The target, a cytoplasmic protein from Sphingomonas: MDDAPRSWTVATLADALGTGEHTQELSVERIEQAEPVLKLTMHHFGDLAIFASVAGEQIVVSSLLWPVDEQADQHAFNRFLLKTQKLVPLSNFAIAEVGGREYYELVGELSVESSLRTVLIELRVLAQNAIEAASELRTEFAA

The starting design, an 88-residue minibinder: SISLSEALHEFVVALSKQSEEVQYEGRRMLMKTVWKFMRKHGEDDEAALQQFLRDLMDVIEAIKANPNLTLEEVRALLEELEEKVEAQ

Computed backbone of the complex, before any changes:
């Protein structure tokens, strides 16, 4: 029997992240909607929320940042984000609609066959990027 | 002259020969510095942009010259660049 990578589901990911040594670093809450979603609370990053789901062959992780309408010149800002995206490690800026309002978000995508170690690296990196983006980008661009 | 997009590509290529932790730290630090530059100057200050790009090319050449950068060395290079942006 080979030790092939896992094929994650929301349930198996919740079990792996919610047990053992990981519980001091993050908390896992399973949210049962039409599609299952995990809410991960990153304790070392100001309790930042990351939402994880599985869509076909991908684990998708996302953290909501701030409303798009806070930017006075959204077109210029969005172009800037796209032009500099390759420097952002393991995450991409996107726009999500939540409750009829658009927000910037950071998104990461992993294969469902990724190791747990790779999943944890992604979560930590995404959380750090979110903190740094809020510090450098949210309130310092012209409104 | 070189564009921002070309300089960022050159930086990523130059960094690609380094260890994974050096690559991560280098990209993260440059990301923050570019964000600070754009916050301070935007894209319309051509003189500031060209000075920044010249300073960034110096960093790129330093990275190319040392294929085995330590984490402390890459931090020092990017901190110097950040200081120049803040002084500008």
């Amino acid at each position: 029997m080979d030790d092939a990578p896992r094929s994650w589901t929301v349930a198996t990911l919740a079990d792996a992240l919610g047990t053992g040594e990981h519980t001091q670093e993050l908390s896992v809450e399973r949210i049962e909607q039409a599609e299952p979603v995990l809410k991960l609370t990153m304790h070392h990053f100001g309790d930042l929320a990351i939402f994880a789901s599985v869509a076909g062959e991908q684990i998708v992780v996302s953290s909501l940042l701030w409303p798009v309408d806070e930017q006075a010149d959204q077109h210029a800002f969005n172009r800037f984000l796209l032009k500099t995206q390759k420097l952002v490690p393991l995450s991409n800026f996107a726009i999500a609609e939540v409750g009829g309002r658009e927000y910037y978000e950071l998104v990461g995508e992993l294969s469902v066959e990724s190791s747990l170690r790779t999943v944890l690296i992604e979560l930590r990196v995404l959380a750090q990027n979110a903190i740094e983006a809020a510090s450098e980008l949210r309130t310092e661009f012209a409104a | 002259s070189i564009s921002l997009s070309e300089a960022l590509h050159e930086f990523v290529v130059a960094l690609s020969k380094q260890s994974e932790e050096v690559q991560y730290e280098g990209r993260r630090m440059l990301m923050k510095t570019v964000w600070k530059f754009m916050r301070k100057h935007g894209e319309d200050d051509e003189a500031a942009l060209q000075q920044f790009l010249r300073d960034l090319m110096d960093v790129i050449e330093a990275i190319k010259a040392n294929p085995n950068l330590t984490l402390e060395e890459v931090r020092a290079l990017l901190e110097e660049l950040e200081e120049k942006v803040e002084a500008q």

The site had a hydrophobic middle, including target Phe80, Leu87, Val88 and Leu137, bordered by charged target residues such as Lys83 and Glu132. The binder met it mainly with helix 2, helped by helix 1 and a loop. All structures and changes in binding were computed predictions, not measurements. Each mutant was compared with its parent, the best design up to that point.

## Mutant 1

The swaps were Leu8→Glu/Phe11→Met/Arg27→Gly/Lys36→Gln. In helix 1, Leu8 had rested on target Thr84 and Leu87, and Phe11 had grazed Leu87. In helix 2, Arg27 had met target Pro89, and Lys36 had brushed Glu136.

The mutant ranked worse. Glu8 kept only target Leu87, Met11 had no lasting contact, and Gly27 lost target Pro89. A charge beside leucine and a helix-loosening glycine were plausible costs, though neither was tested alone.

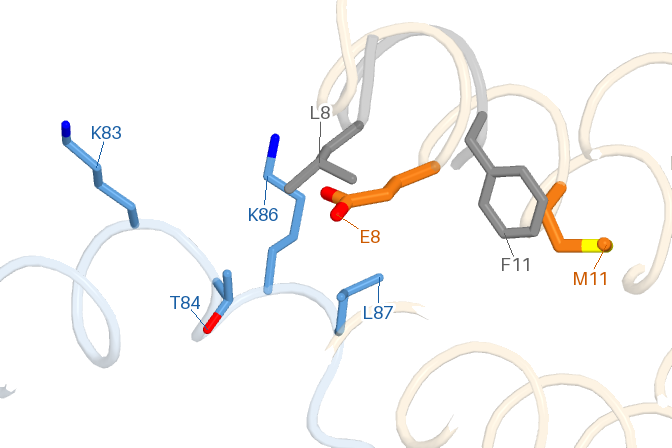
Leu8→Glu and Phe11→Met near target Thr84 and Leu87, with old side chains gray, new ones orange and target residues blue. The close-ups each come from a single predicted structure, whose polar contacts are dashed; the text goes by what most predictions agree on, which may be fewer bonds.

## Mutant 2

Arg27→Trp/Leu30→Val/Met31→Trp/Arg39→Asn altered helix 2. Arg27 had touched target Pro89, Leu30 target Leu87, Met31 target Leu87 and Val88, and Arg39 target Glu140.

This combination ranked far worse. No reliable pose emerged, so crowding by the bulky tryptophans was only a guess at the cause.

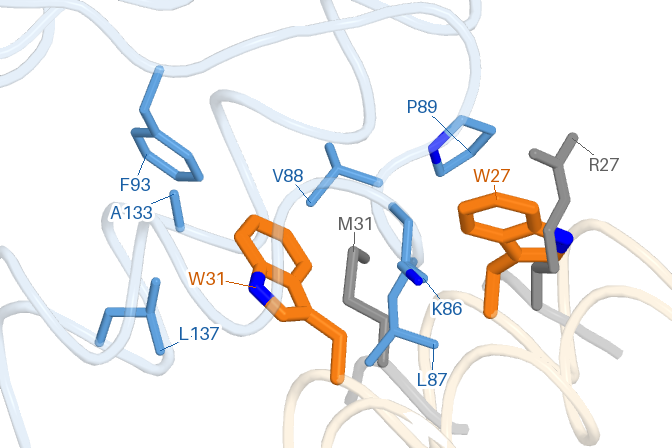
Met31→Trp and Arg27→Trp with target Leu87, Val88 and Pro89.

## Mutant 3

Leu30→Ile/Met31→Gln/Lys32→Thr/Arg39→Lys replaced the pair on target Leu87, the lysine salt-bridged to target Glu132, and the arginine against target Glu140.

It ranked far worse than the parent and could not be placed with confidence. Putting polar glutamine on a hydrophobic patch and removing the lysine's charge may both have contributed.

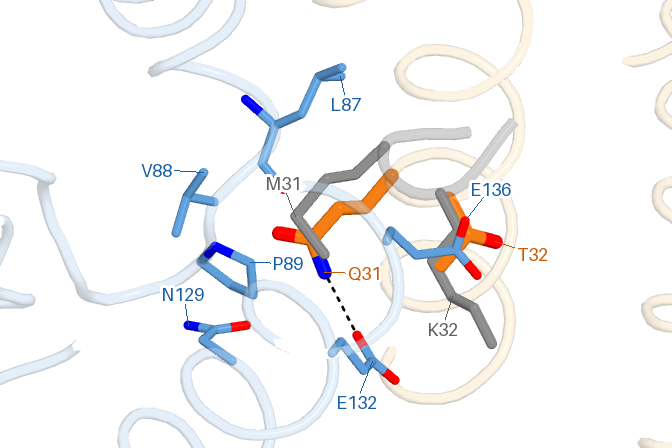
Met31→Gln and Lys32→Thr with target Leu87, Val88 and Glu132.

## Mutant 4

Arg39→Thr shortened the helix 2 side chain that had leaned on target Glu140.

The ranking was about the same, and the parent stayed. Thr39 only skimmed target Glu136 and Leu137, suggesting that arginine's reach and charge had added little.

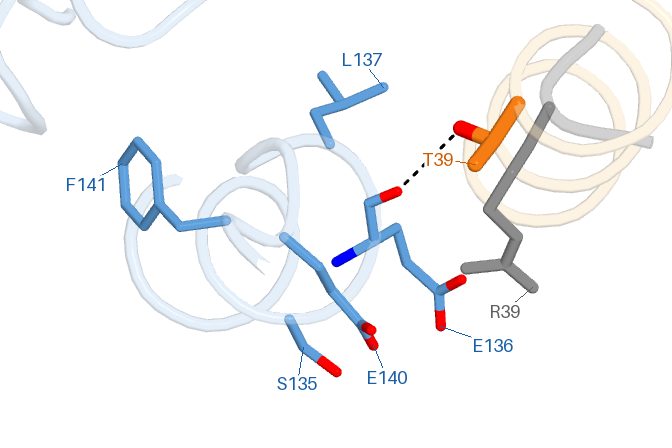
Arg39→Thr near target Glu136, Leu137 and Glu140.

## Mutant 5

Leu8→Tyr put an aromatic ring in helix 1, where leucine had contacted target Thr84 and Leu87.

It ranked about level and was not kept. Tyr8 lay against target Lys86 and Leu87 and hydrogen-bonded to the Lys86 backbone, perhaps just making up for the lost Thr84 contact.

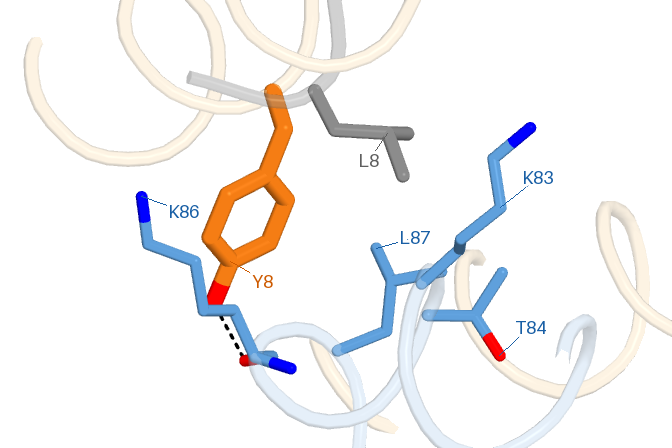
Leu8→Tyr beside target Thr84, Lys86 and Leu87.

## Mutant 6

His9→Trp/Tyr24→Ser/Arg27→Glu/Lys36→Tyr spanned helices 1 and 2. Tyr24 and Arg27 had both covered target Pro89, while His9 and Lys36 had lightly touched target Lys86 and Glu136, respectively.

The result ranked worse, with no dependable pose. Lost packing around target Pro89 was one possible cause.

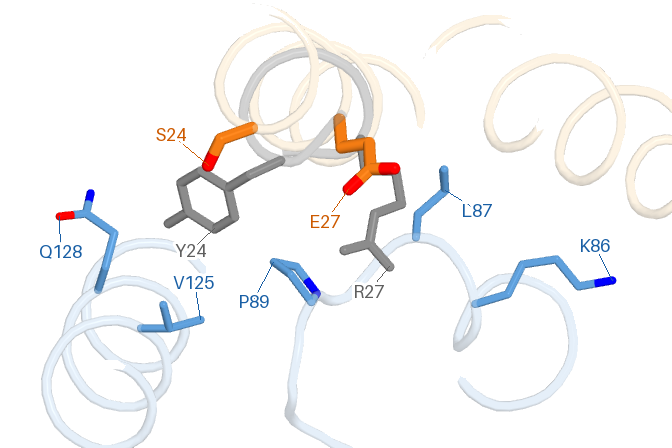
Arg27→Glu and Tyr24→Ser with target Pro89, Val125 and Gln128.

## Mutant 7

Glu43→Asn neutralized a loop residue that had formed a salt bridge with target Lys83.

The ranking hardly moved, so the starting design remained the parent. Asn43 settled against target Ala76 instead, and the bridge appeared dispensable in this pose.

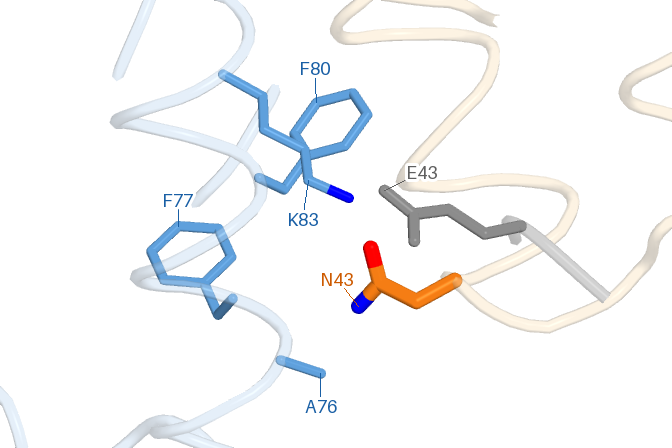
Glu43→Asn near target Ala76 and Lys83.

## Mutant 8

Trp35→Phe shrank the helix 2 ring that had contacted target Phe80, Phe93, Glu132, Ala133, Glu136 and Leu137.

This mutant ranked better and became the parent. The binder shifted, seating Phe35 against target Phe77, Phe80, Leu137, Glu140 and Phe141. Binder Tyr24 left target Pro89 to hydrogen-bond with Gln128 and Glu132, while binder Arg28 lost its bridge to target Glu132. The gain probably reflected the whole rearrangement, including a ring well suited to its aromatic neighbors.

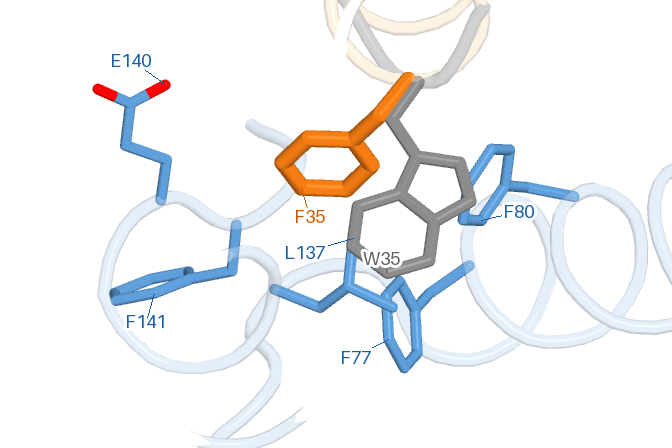
Trp35→Phe among target Phe77, Phe80, Leu137 and Phe141, with the old binder laid onto the new pose.

## Mutant 9

Glu43→Arg reversed the charge of the loop residue, which in the new parent had bridged to target Arg79 and Lys83.

The reversal ranked worse. Both salt bridges disappeared, and Arg43 merely grazed target His75 and Ala76. Unlike the neutral asparagine tolerated in the earlier pose, arginine was probably repelled by this basic patch.

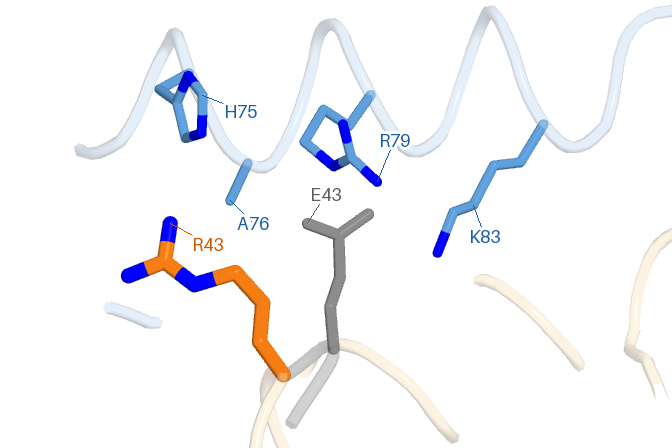
Glu43→Arg with target His75, Ala76, Arg79 and Lys83.

## Mutant 10

Arg39→Lys exchanged one long basic side chain for another, at a position that now rested on target Phe141.

Ranking about even, it left the parent in place. Lys39 kept that contact, presumably because either hydrocarbon stem could lie against the ring.

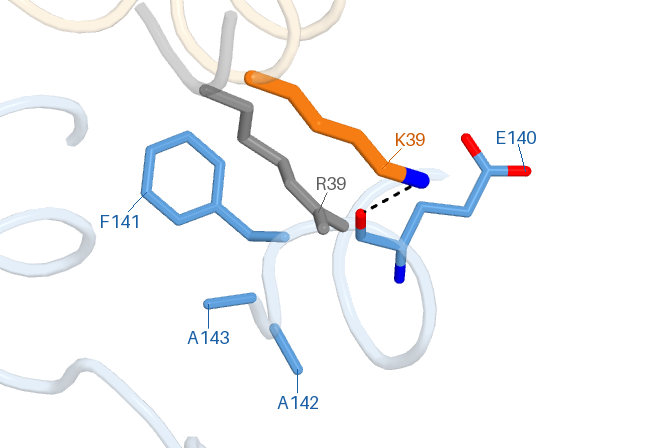
Arg39→Lys beside target Glu140 and Phe141.

## Mutant 11

Arg39→Pro replaced the same helix 2 arginine on target Phe141.

This swap ranked far worse. Pro39 still touched target Phe141, but the binder moved and its Tyr24 lost the hydrogen bonds to target Gln128 and Glu132. Since threonine and lysine had been tolerated, the likely problem was the backbone: proline lacks the amide hydrogen that holds a helical turn together.

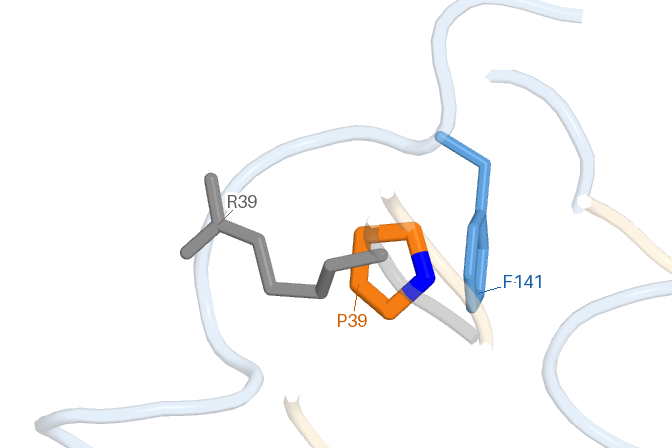
Arg39→Pro beside target Phe141, with the old binder laid onto the new pose.

## Mutant 12

The swaps were Val34→Thr/Phe35→Trp/Met38→Phe/Glu43→Asp. Val34, Phe35 and Met38 had shared target Phe80, with Val34 also reaching target Thr84 and Phe35 sitting in the aromatic cluster. Glu43 had paired with target Arg79 and Lys83.

The set ranked better and was carried forward whole. Trp35 contacted target Ala76, Phe77, Phe80 and Leu137 and hydrogen-bonded to Thr139. Thr34 stayed on target Phe80, Phe38 made only light contact, and Asp43 kept both bridges. Tryptophan now sat differently than at the start, which may explain why its return was compatible with a gain, but no single swap could be credited.

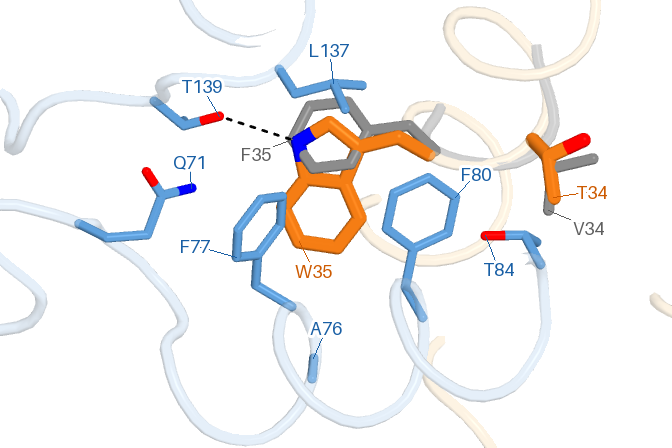
Phe35→Trp and Val34→Thr with target Phe77, Phe80, Leu137 and Thr139.

## Mutant 13

Tyr24→Phe removed a hydroxyl from helix 2, where tyrosine had hydrogen-bonded to target Gln128 and Glu132.

The ranking was essentially unchanged, and tyrosine stayed. Phe24 lay against target Val125 and Gln128. The hydrogen bonds may have been worth little, as is common where water competes for them.

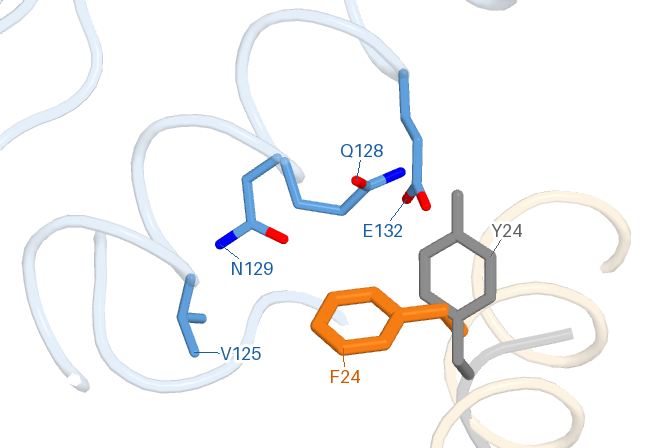
Tyr24→Phe near target Val125, Gln128 and Glu132.

## Mutant 14

Trp35→Ile substituted a branched aliphatic side chain for the ring that had touched target Ala76, Phe77, Phe80 and Leu137 and bonded to Thr139.

It ranked far worse. Ile35 reached target Phe80, Leu137, Glu140 and Phe141 but lost Ala76, Phe77 and the hydrogen bond. Phenylalanine had done well without that bond, so the missing aromatic surface was the likelier cause.

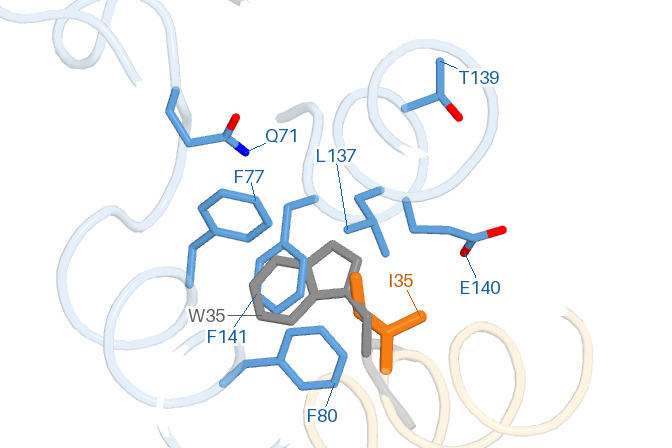
Trp35→Ile with target Phe77, Phe80, Leu137 and Thr139.

## Mutant 15

Met31→Asp changed a helix 2 residue that had nestled among target Phe80, Thr84, Leu87, Val88 and Leu137.

The mutant ranked far worse and gave no trustworthy pose. Burying a short, charged side chain in this largely nonpolar hollow would probably have cost both packing and hydration.

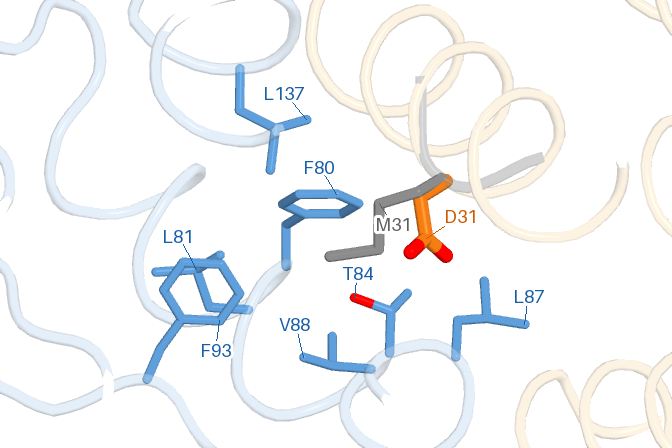
Met31→Asp among target Phe80, Leu87, Val88 and Leu137, with the mutant laid onto the parent's pose.

## Mutant 16

Leu49→Met lay in helix 3, where leucine had made no persistent contact with the target.

It ranked better and became the parent. Met49 also stayed off the target, so its own contacts did not explain the result. Elsewhere, binder Trp35 gained target Asp73, and binder Phe38 and Asp43 settled against target Lys83, while binder Met31 lost target Thr84 and Leu137. Repacking within the binder may have adjusted the interface.

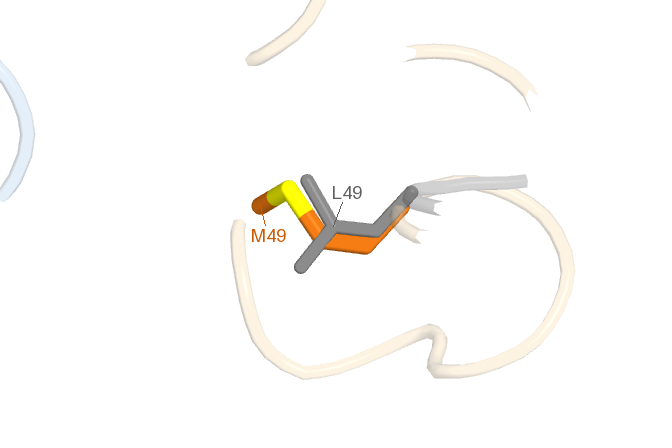
Leu49→Met, with no target residue close enough to be drawn.

## Mutant 17

Leu4→Ile altered the branching of a helix 1 side chain that had touched target Lys83.

Mutant and parent ranked about alike, and leucine was retained. Ile4 made no stable contact, suggesting that this position contributed little.

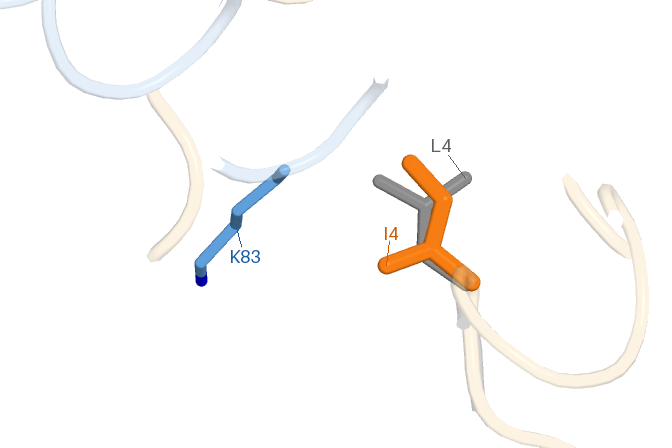
Leu4→Ile near target Lys83.

## What the predictions favored

The best design overall was mutant 16: SISLSEALHEFVVALSKQSEEVQYEGRRMLMKTTWKFFRKHGDDDEAAMQQFLRDLMDVIEAIKANPNLTLEEVRALLEELEEKVEAQ

It ranked far better than the start and had a confidently predicted interface. It carried Val34→Thr/Met38→Phe/Glu43→Asp/Leu49→Met, with position 35 back at tryptophan.

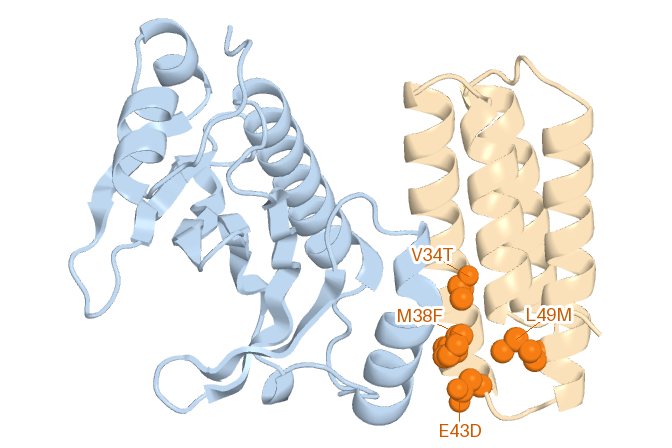
The whole final complex, with the target pale blue, the binder pale orange and side chains that differ from the start as orange spheres.

The predictions favored a binder whose helix 2 covered the target's hydrophobic patch. Binder position 31 suited a flexible nonpolar side chain, methionine, against target Phe80, Leu87 and Val88. Position 35 called for an aromatic ring against target Phe77, Phe80 and Leu137. Around them, binder Leu8, Phe11 and Leu30 covered target Leu87, and binder Thr34 and Phe38 met target Phe80, though their separate contributions were not established. The best designs also kept an acid at binder position 43, facing target Arg79 and Lys83, and methionine at 49 helped from outside the interface.

Binder positions 4, 8, 24 and 39 tolerated modest changes. The choices to avoid were a buried acid at 31, an aliphatic replacement for the ring at 35, proline at 39 and a positive charge at 43.